The target was a cystatin domain-containing protein from Anopheles.

Target sequence: MAEEQQKEELCGGVQAEDDLQNPEHDKRITTALATTDGHAGKSYKMHSVTKQVVAGMKYVYIISFESDDSDQKYMISVWERPWLKDPAEAQIITFKEYTPNE

Starting nanobody, numbered sequentially along its chain: QVQLVESGGGLVQAGGSLRLSCAASGSIFSDYYLGWYRQAPGKQREVVATSDINGRTYYADSVKGRFTISRDNDKNTVDLQMNNLKPEDTADYYCRAIDLGSPYGFGDYWGQGTQVTVSS

Folding the sequences together gives this model.
Amino acid sequence: MAEEQQKEELCGGVQAEDDLQNPEHDKRITTALATTDGHAGKSYKMHSVTKQVVAGMKYVYIISFESDDSDQKYMISVWERPWLKDPAEAQIITFKEYTPNE
Amino acid sequence: QVQLVESGGGLVQAGGSLRLSCAASGSIFSDYYLGWYRQAPGKQREVVATSDINGRTYYADSVKGRFTISRDNDKNTVDLQMNNLKPEDTADYYCRAIDLGSPYGFGDYWGQGTQVTVSS
Repeated sequence: MAEEQQKEELCGGVQAEDDLQNPEHDKRITTALATTDGHAGKSYKMHSVTKQVVAGMKYVYIISFESDDSDQKYMISVWERPWLKDPAEAQIITFKEYTPNE
Repeated sequence: QVQLVESGGGLVQAGGSLRLSCAASGSIFSDYYLGWYRQAPGKQREVVATSDINGRTYYADSVKGRFTISRDNDKNTVDLQMNNLKPEDTADYYCRAIDLGSPYGFGDYWGQGTQVTVSS
């Protein structure tokens, strides 16, 4: 019943992205890291990707840095509306430390 | 549901200053991408200033050095200090908050706007 996935579990159409080899994900992550102070160009491991159809597409990446001794995860969110001409609106990126929900 | 309420608009002479404030209800700003936008009559809405969740700011070239965005996560506000105002700054000013902070959540919230008129 509720597990029928019930359609609400598709909150706004969020789906796991199984193709972690898609080079567009690396491009988005690299762009996002270049906006940070201290993480540009780091090698990373991509733990998960989700996508969500909104006005455009929202991608969420959970990553960790290969250079870190800790198991710290980070969340990168990228909201893309590629038809917009203003670059500040066509791609909006956030980056934060991520602690999985308990 | 986040609601945004702007205040501080009004009529001011060129060279003057105004401080716009935007207060949020229903959620905490700390994980939100925040911005101030404006729309002059007959023009497209444009970004004025933004503040990302890590404290980085962006300013449109037309306002750099004159406007300052600041956020106060404890008071759940984002302000725009506008100095050395010019007639071309006349517009409706809108607060915006964007929630990208979870894999399952998305929010793009706009205030209803506050009018700024700069007389020459």

All structures and effects reported here came from a structural model, and although plausible, they remain untested predictions.

The first variant, S102M/Y104I, was predicted to diminish binding sharply. In the starting binder's CDR3, the S102 backbone hydrogen-bonded to target K58, and Y104 lay against target V14. The variant had no reliable placement on the target, so the starting design remained the current lead.

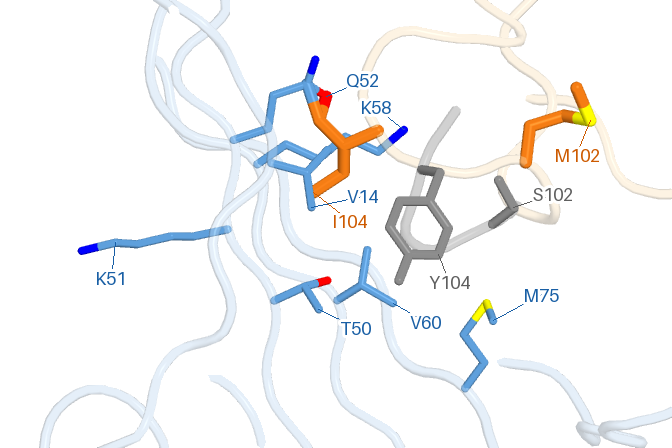
S102M/Y104I near target V14, Q52 and K58, with old side chains in gray, new ones in orange and target residues in blue. The close-ups each come from a single predicted structure, whose polar contacts are dashed; the discussion ignores those that don't recur across predictions.

Y33D/G101A/P103F was also predicted to diminish binding greatly. Y33 in CDR1 had covered target I92 and T94, while in CDR3 the G101 backbone bonded to target K96 and P103 touched target V60 and M75. No dependable complex emerged. Aspartate seemed a poor match for the largely nonpolar patch under Y33, but this variant alone could not separate the swaps.

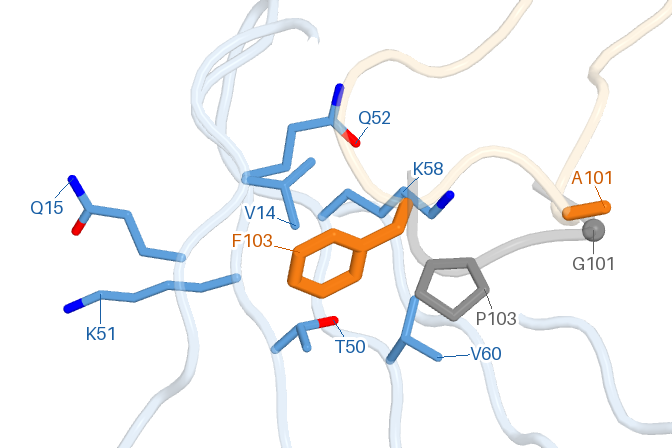
G101A/P103F laid onto the earlier design's pose, near target T50, K58 and V60.

For L100D/F106V, the model predicted much diminished binding. CDR3 residue L100 had nestled among target K58, W79, I92 and T94, and F106 had rested on target V54 and W79. Burying a charge and shrinking a neighboring hydrophobic group could each explain why no convincing pose was found.

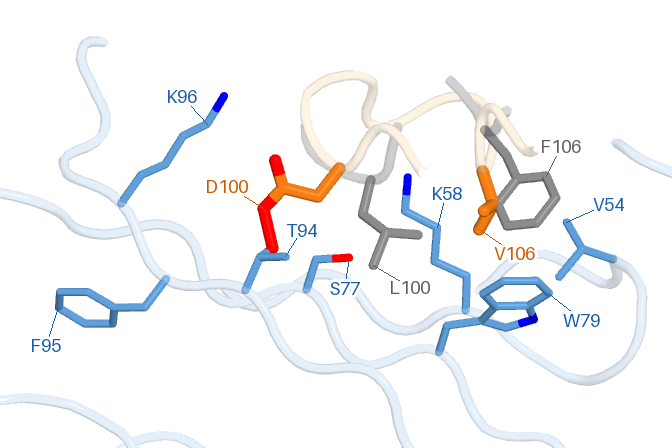
L100D/F106V near target V54, K58, W79 and T94.

D31W/Y104V/D108I was predicted to diminish binding severely. It removed the salt bridge from CDR1 residue D31 to target K96 and replaced the CDR3 side chains touching target V14 (Y104) and W79 (D108). With the variant's position unresolved, the loss could not be traced to one swap.

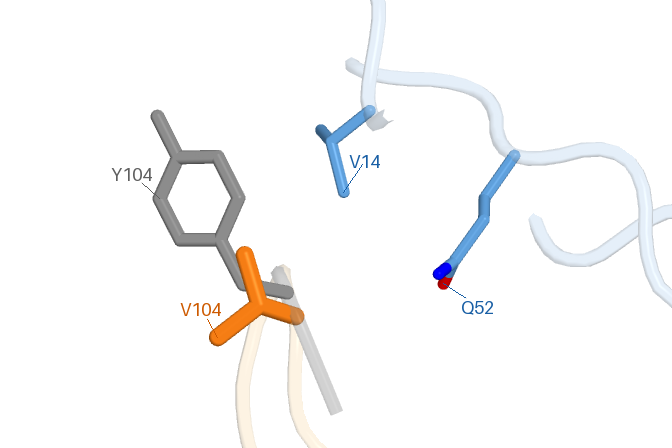
Y104V near target V14 and Q52.

D31E/F106L likewise was predicted to diminish binding greatly, and gave no trustworthy pose. Both swaps were conservative, yet glutamate could have altered the geometry of the salt bridge to target K96, and leucine lacked the flat ring that had met target V54 and W79.

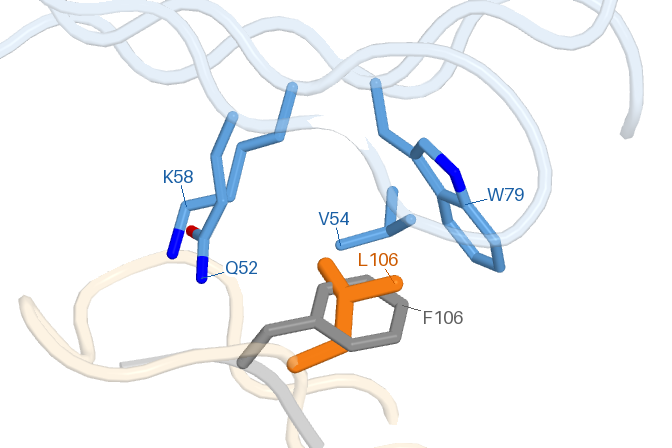
F106L near target V54 and W79.

I53A/G105E left predicted binding about the same and was not adopted. In CDR2, alanine gave up the contacts of I53 with target T94 and K96. In CDR3, E105 kept the backbone hydrogen bond to target K58, and P103 newly reached target T50. Either both positions were tolerant or their effects cancelled.

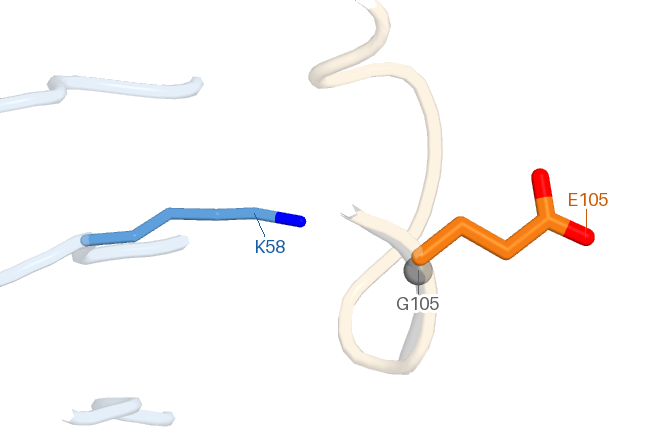
G105E beside target K58.

G101A/P103F was predicted to boost binding and became the current lead. A101 retained the backbone bond to target K96 and added packing against it. F103 spread beyond V60 and M75 to target T50 and I62, suggesting that this mostly hydrophobic sheet surface suited a larger ring. Binder L100 also gained a backbone bond to target K58. Because the same pair had fared badly alongside Y33D, that earlier loss pointed to the aspartate.

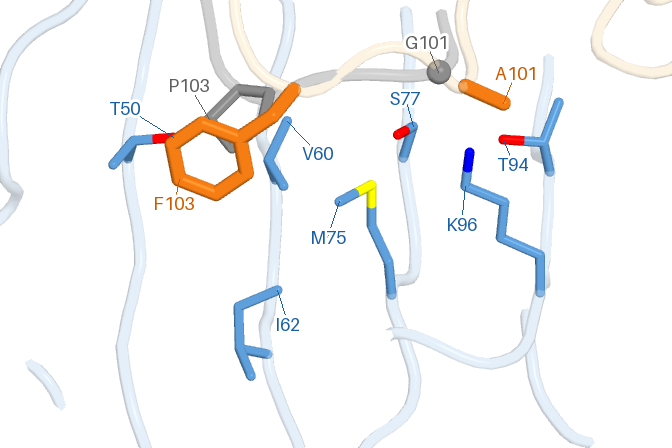
G101A/P103F against target T50, V60, I62, M75 and K96.

With S102R/F103Y, predicted binding was strongly diminished. R102 kept the backbone bond to target K58, but Y103 no longer touched target T50. Binder N54 lost its hydrogen bond to the target F95 backbone, and L100 lost its bond to target K58 and its packing on S77. New contacts from binder Y58 to target D86 and A88 suggested that the nanobody had shifted, perhaps because of the added hydroxyl or the charge near target K58.

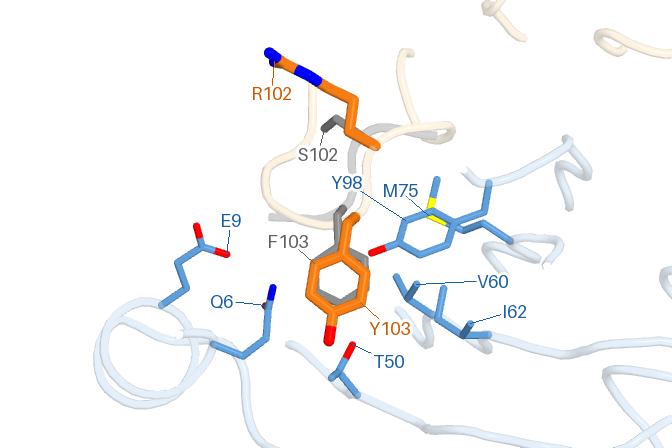
S102R/F103Y near target T50, V60, I62 and M75.

L100F/F106Y was predicted to diminish binding markedly, with no credible complex. Both original side chains had leaned on target W79, and L100 was further enclosed by target K58, S77, I92 and T94. That space may have been too tight for a ring, or the hydroxyl at 106 may have been unwelcome near target V54.

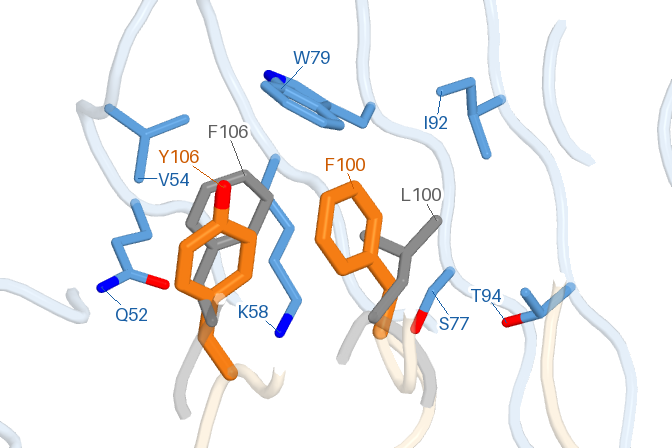
L100F/F106Y near target V54, S77, W79 and I92.

The model predicted that R56K/L100I/G105S would boost binding, and it took over as the current lead. K56 in CDR2 kept the hydrogen bond to the backbone of target helix residue T35 but lost arginine's packing there. I100 and S105 reproduced their predecessors' contacts. Binder I98 gained target I92, and A101 exchanged packing on target K96 for T94. A subtle reseating of CDR3 was plausible, although the contacts did not clearly explain the gain.

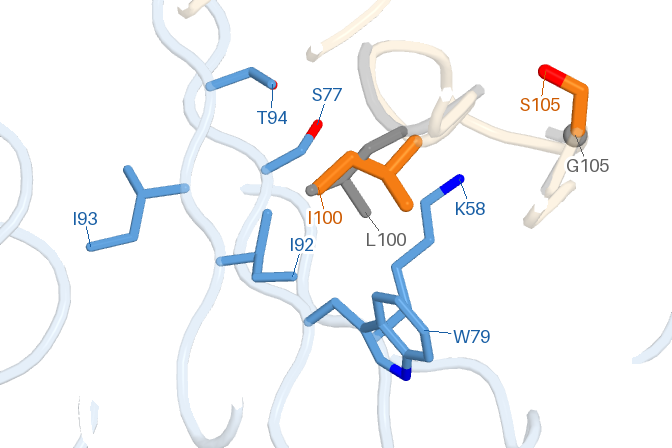
L100I/G105S near target K58, S77, W79, I92 and T94.

N54I/I98M/I100T was predicted to diminish binding steeply and could not be placed reliably. Isoleucine could not make the side-chain hydrogen bond of N54 to target F95. In CDR3, flexible methionine replaced I98 against target W79 and I92, and threonine brought a hydroxyl into the largely nonpolar site of I100. Any of these could have contributed.

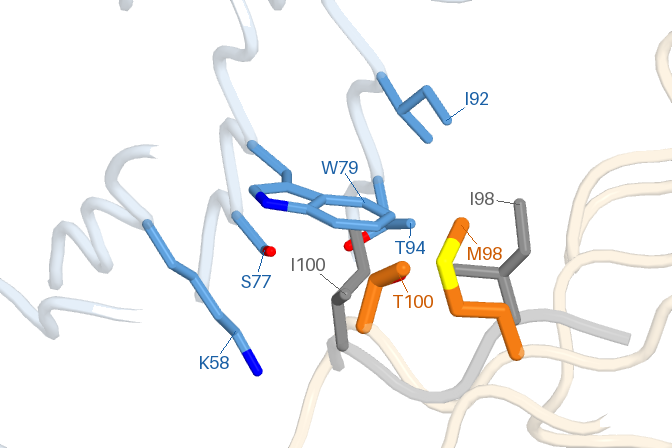
I98M/I100T near target W79, I92 and T94.

A101G/F103P, which restored two starting residues, was predicted to diminish binding greatly. G101 kept its backbone bond to target K96 but left T94. P103 touched only target V60 and M75, whereas F103 in the current lead also covered T50, I62 and Y98. Backbone bonds from I100 to target K58 and from Y104 to target Q52 disappeared, though Y104 gained target L10. This confirmed the pair's value in the model without dividing the credit.

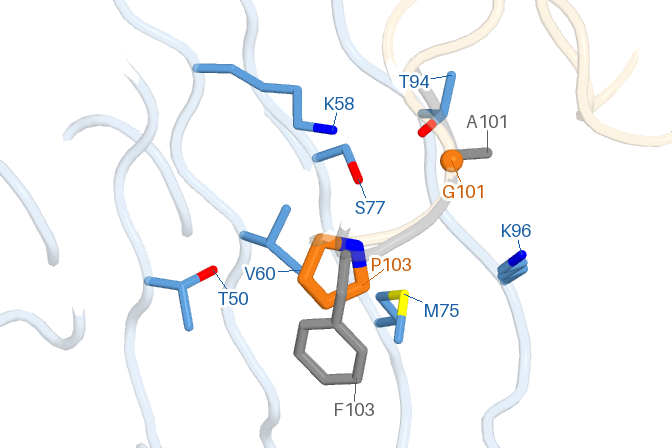
A101G/F103P near target T50, V60, M75 and T94.

For D31Q/I53P, diminished binding was predicted. Q31 reduced the salt bridge with target K96 to a hydrogen bond, and P53 kept target T94 but lost K96. Binder Y33 regained T94. Since alanine at 53 had been tolerated in an earlier variant, the lost charge or proline's backbone constraint seemed likelier causes than lost bulk.

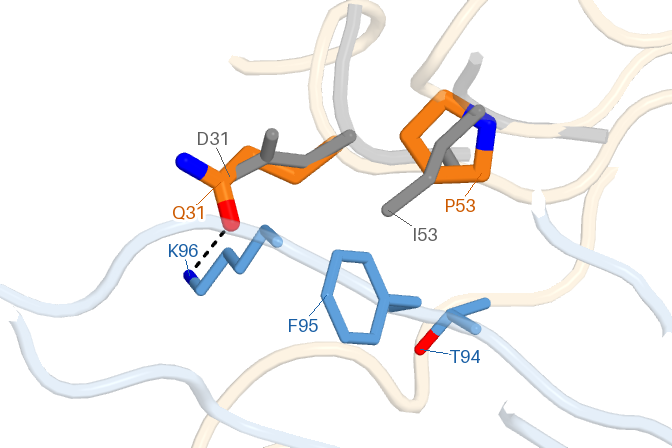
D31Q/I53P near target T94 and K96.

Y33N/N54F was predicted to diminish binding as well. Y33 had packed against target I92, whereas N33 only grazed I92, I93 and T94. F54 traded the hydrogen bond to the target F95 backbone for packing on that residue, and A101 regained packing on target K96. The new contacts apparently did not repay the lost coverage and hydrogen bond.

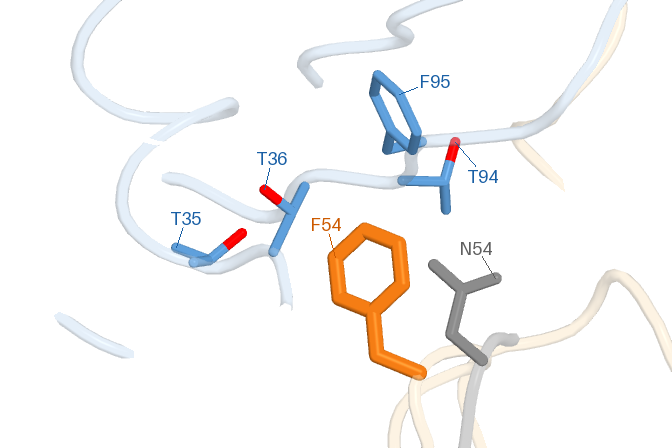
N54F near target T35 and F95.

A101Y/S105D was predicted to diminish binding drastically, leaving no well-defined pose. A101 had sat against target T94 with its backbone bonded to K96, probably leaving little room for tyrosine. S105 had bonded to target K58 through its backbone, which aspartate could in principle also do, but neither swap was tested alone.

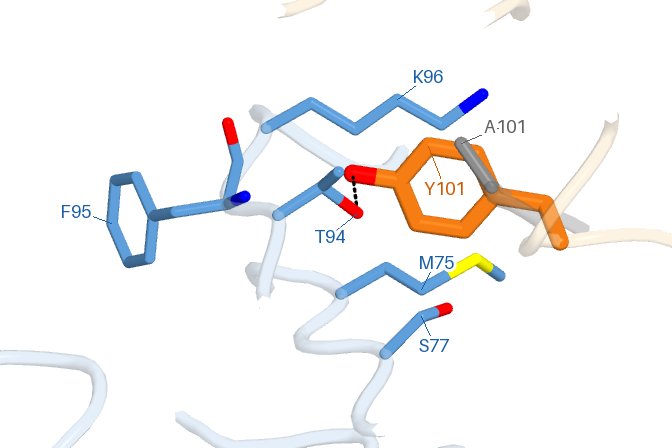
A101Y near target S77, T94 and K96.

S105E/F106R also was predicted to diminish binding heavily, and its placement was uncertain. Glutamate at 105 had previously preserved the bond to target K58. Suspicion therefore fell on arginine, which replaced the ring on target V54 and W79 with a positive charge close to K58.

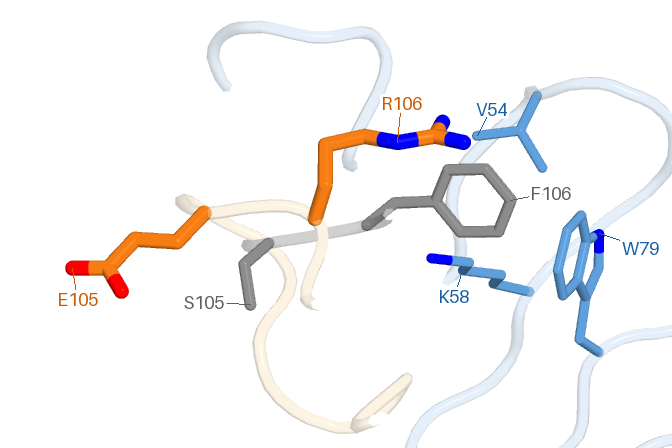
S105E/F106R near target V54, K58 and W79.

I53L/S105A made no appreciable difference to predicted binding, and the current lead stood. L53 touched target T94 and K96 as isoleucine had, A105 kept the backbone bond to target K58, and A101 added packing on target K96. The serine hydroxyl appeared dispensable.

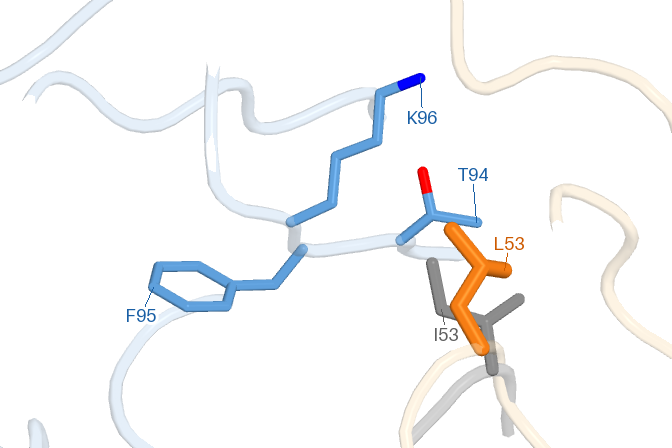
I53L near target T94 and K96.

Y33I/S105E was predicted to boost binding and became the current lead. I33 packed on target T94, whereas tyrosine had touched I92. E105 kept the backbone bond to target K58 and may have benefited from the nearby positive charge, although no salt bridge appeared. Given the poor results of variants with aspartate or asparagine at 33, a hydrophobic side chain seemed to suit this strand, but the gain belonged to the two swaps jointly.

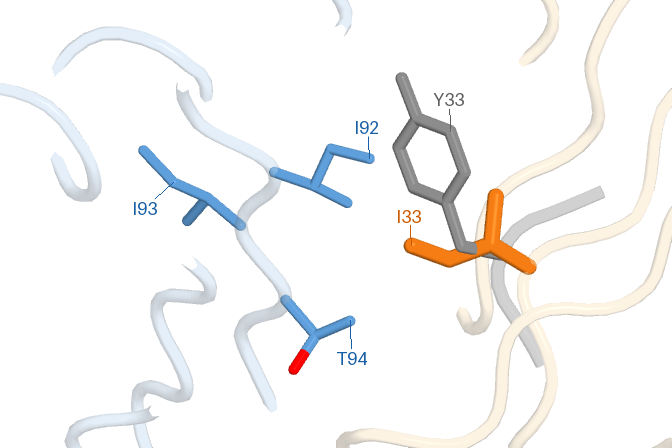
Y33I near target I92, I93 and T94.

F103Y/F106D was predicted to diminish binding profoundly, and no reliable complex formed in the model. It added a hydroxyl to the ring covering target T50, V60, I62, M75 and Y98, and put a carboxylate where F106 had met target V54 and W79. Both swaps made hydrophobic contact points more polar, a likely reason for the loss.

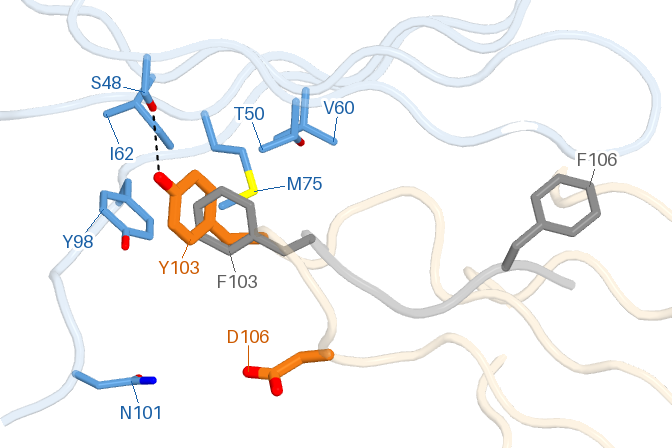
F103Y/F106D near target T50, V60, I62, M75 and Y98.

The best design overall carried Y33I/R56K/L100I/G101A/P103F/G105E. It was predicted to bind far better than the starting nanobody, and its interface was modelled with confidence.

Final sequence: QVQLVESGGGLVQAGGSLRLSCAASGSIFSDYILGWYRQAPGKQREVVATSDINGKTYYADSVKGRFTISRDNDKNTVDLQMNNLKPEDTADYYCRAIDIASFYEFGDYWGQGTQVTVSS

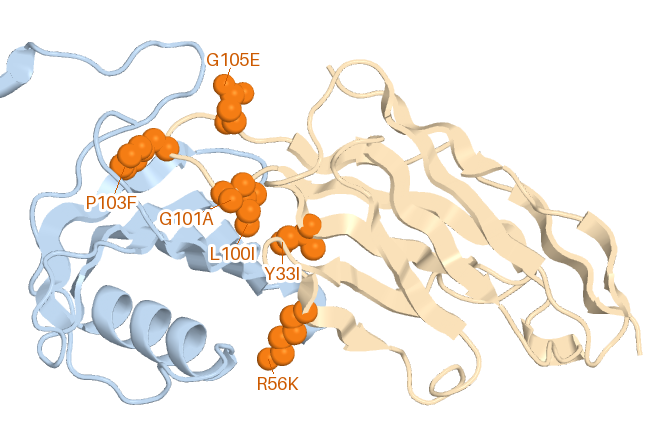
The final complex, with the target in pale blue, the binder in pale orange and side chains that differ from the start as orange spheres.

Taken together, the predictions favored a CDR3 that laid hydrophobic side chains across the target's sheet while its backbone hydrogen-bonded to target Q52, K58, S77 and K96. The preferred residues were phenylalanine at 103 over target T50, V60, I62, M75 and Y98, alanine at 101 against target T94, and isoleucine or leucine at 100 among target S77, W79, I92 and T94. Binder I98, F106 and D108 also met target W79, and Y104 covered target V14.

Outside CDR3, the model favored a hydrophobic residue at 33, D31 paired with target K96, and N54 bonded to the target F95 backbone. In the final design, binder K56 bonded to target T35 and formed a salt bridge with D37, while binder R96, at the base of CDR3, paired with target E89 despite lying near the like charge of target R81. Positions 53 and 105 were the most permissive, accepting alanine or leucine and alanine, serine or glutamate, respectively.

The predictions argued against small polar residues at 33, polar or aromatic residues at 100, a bulky residue at 101, tyrosine at 103, and replacing S102, Y104 or especially F106. Because these swaps were made in combinations, most of the cautions remained inferences about the individual positions.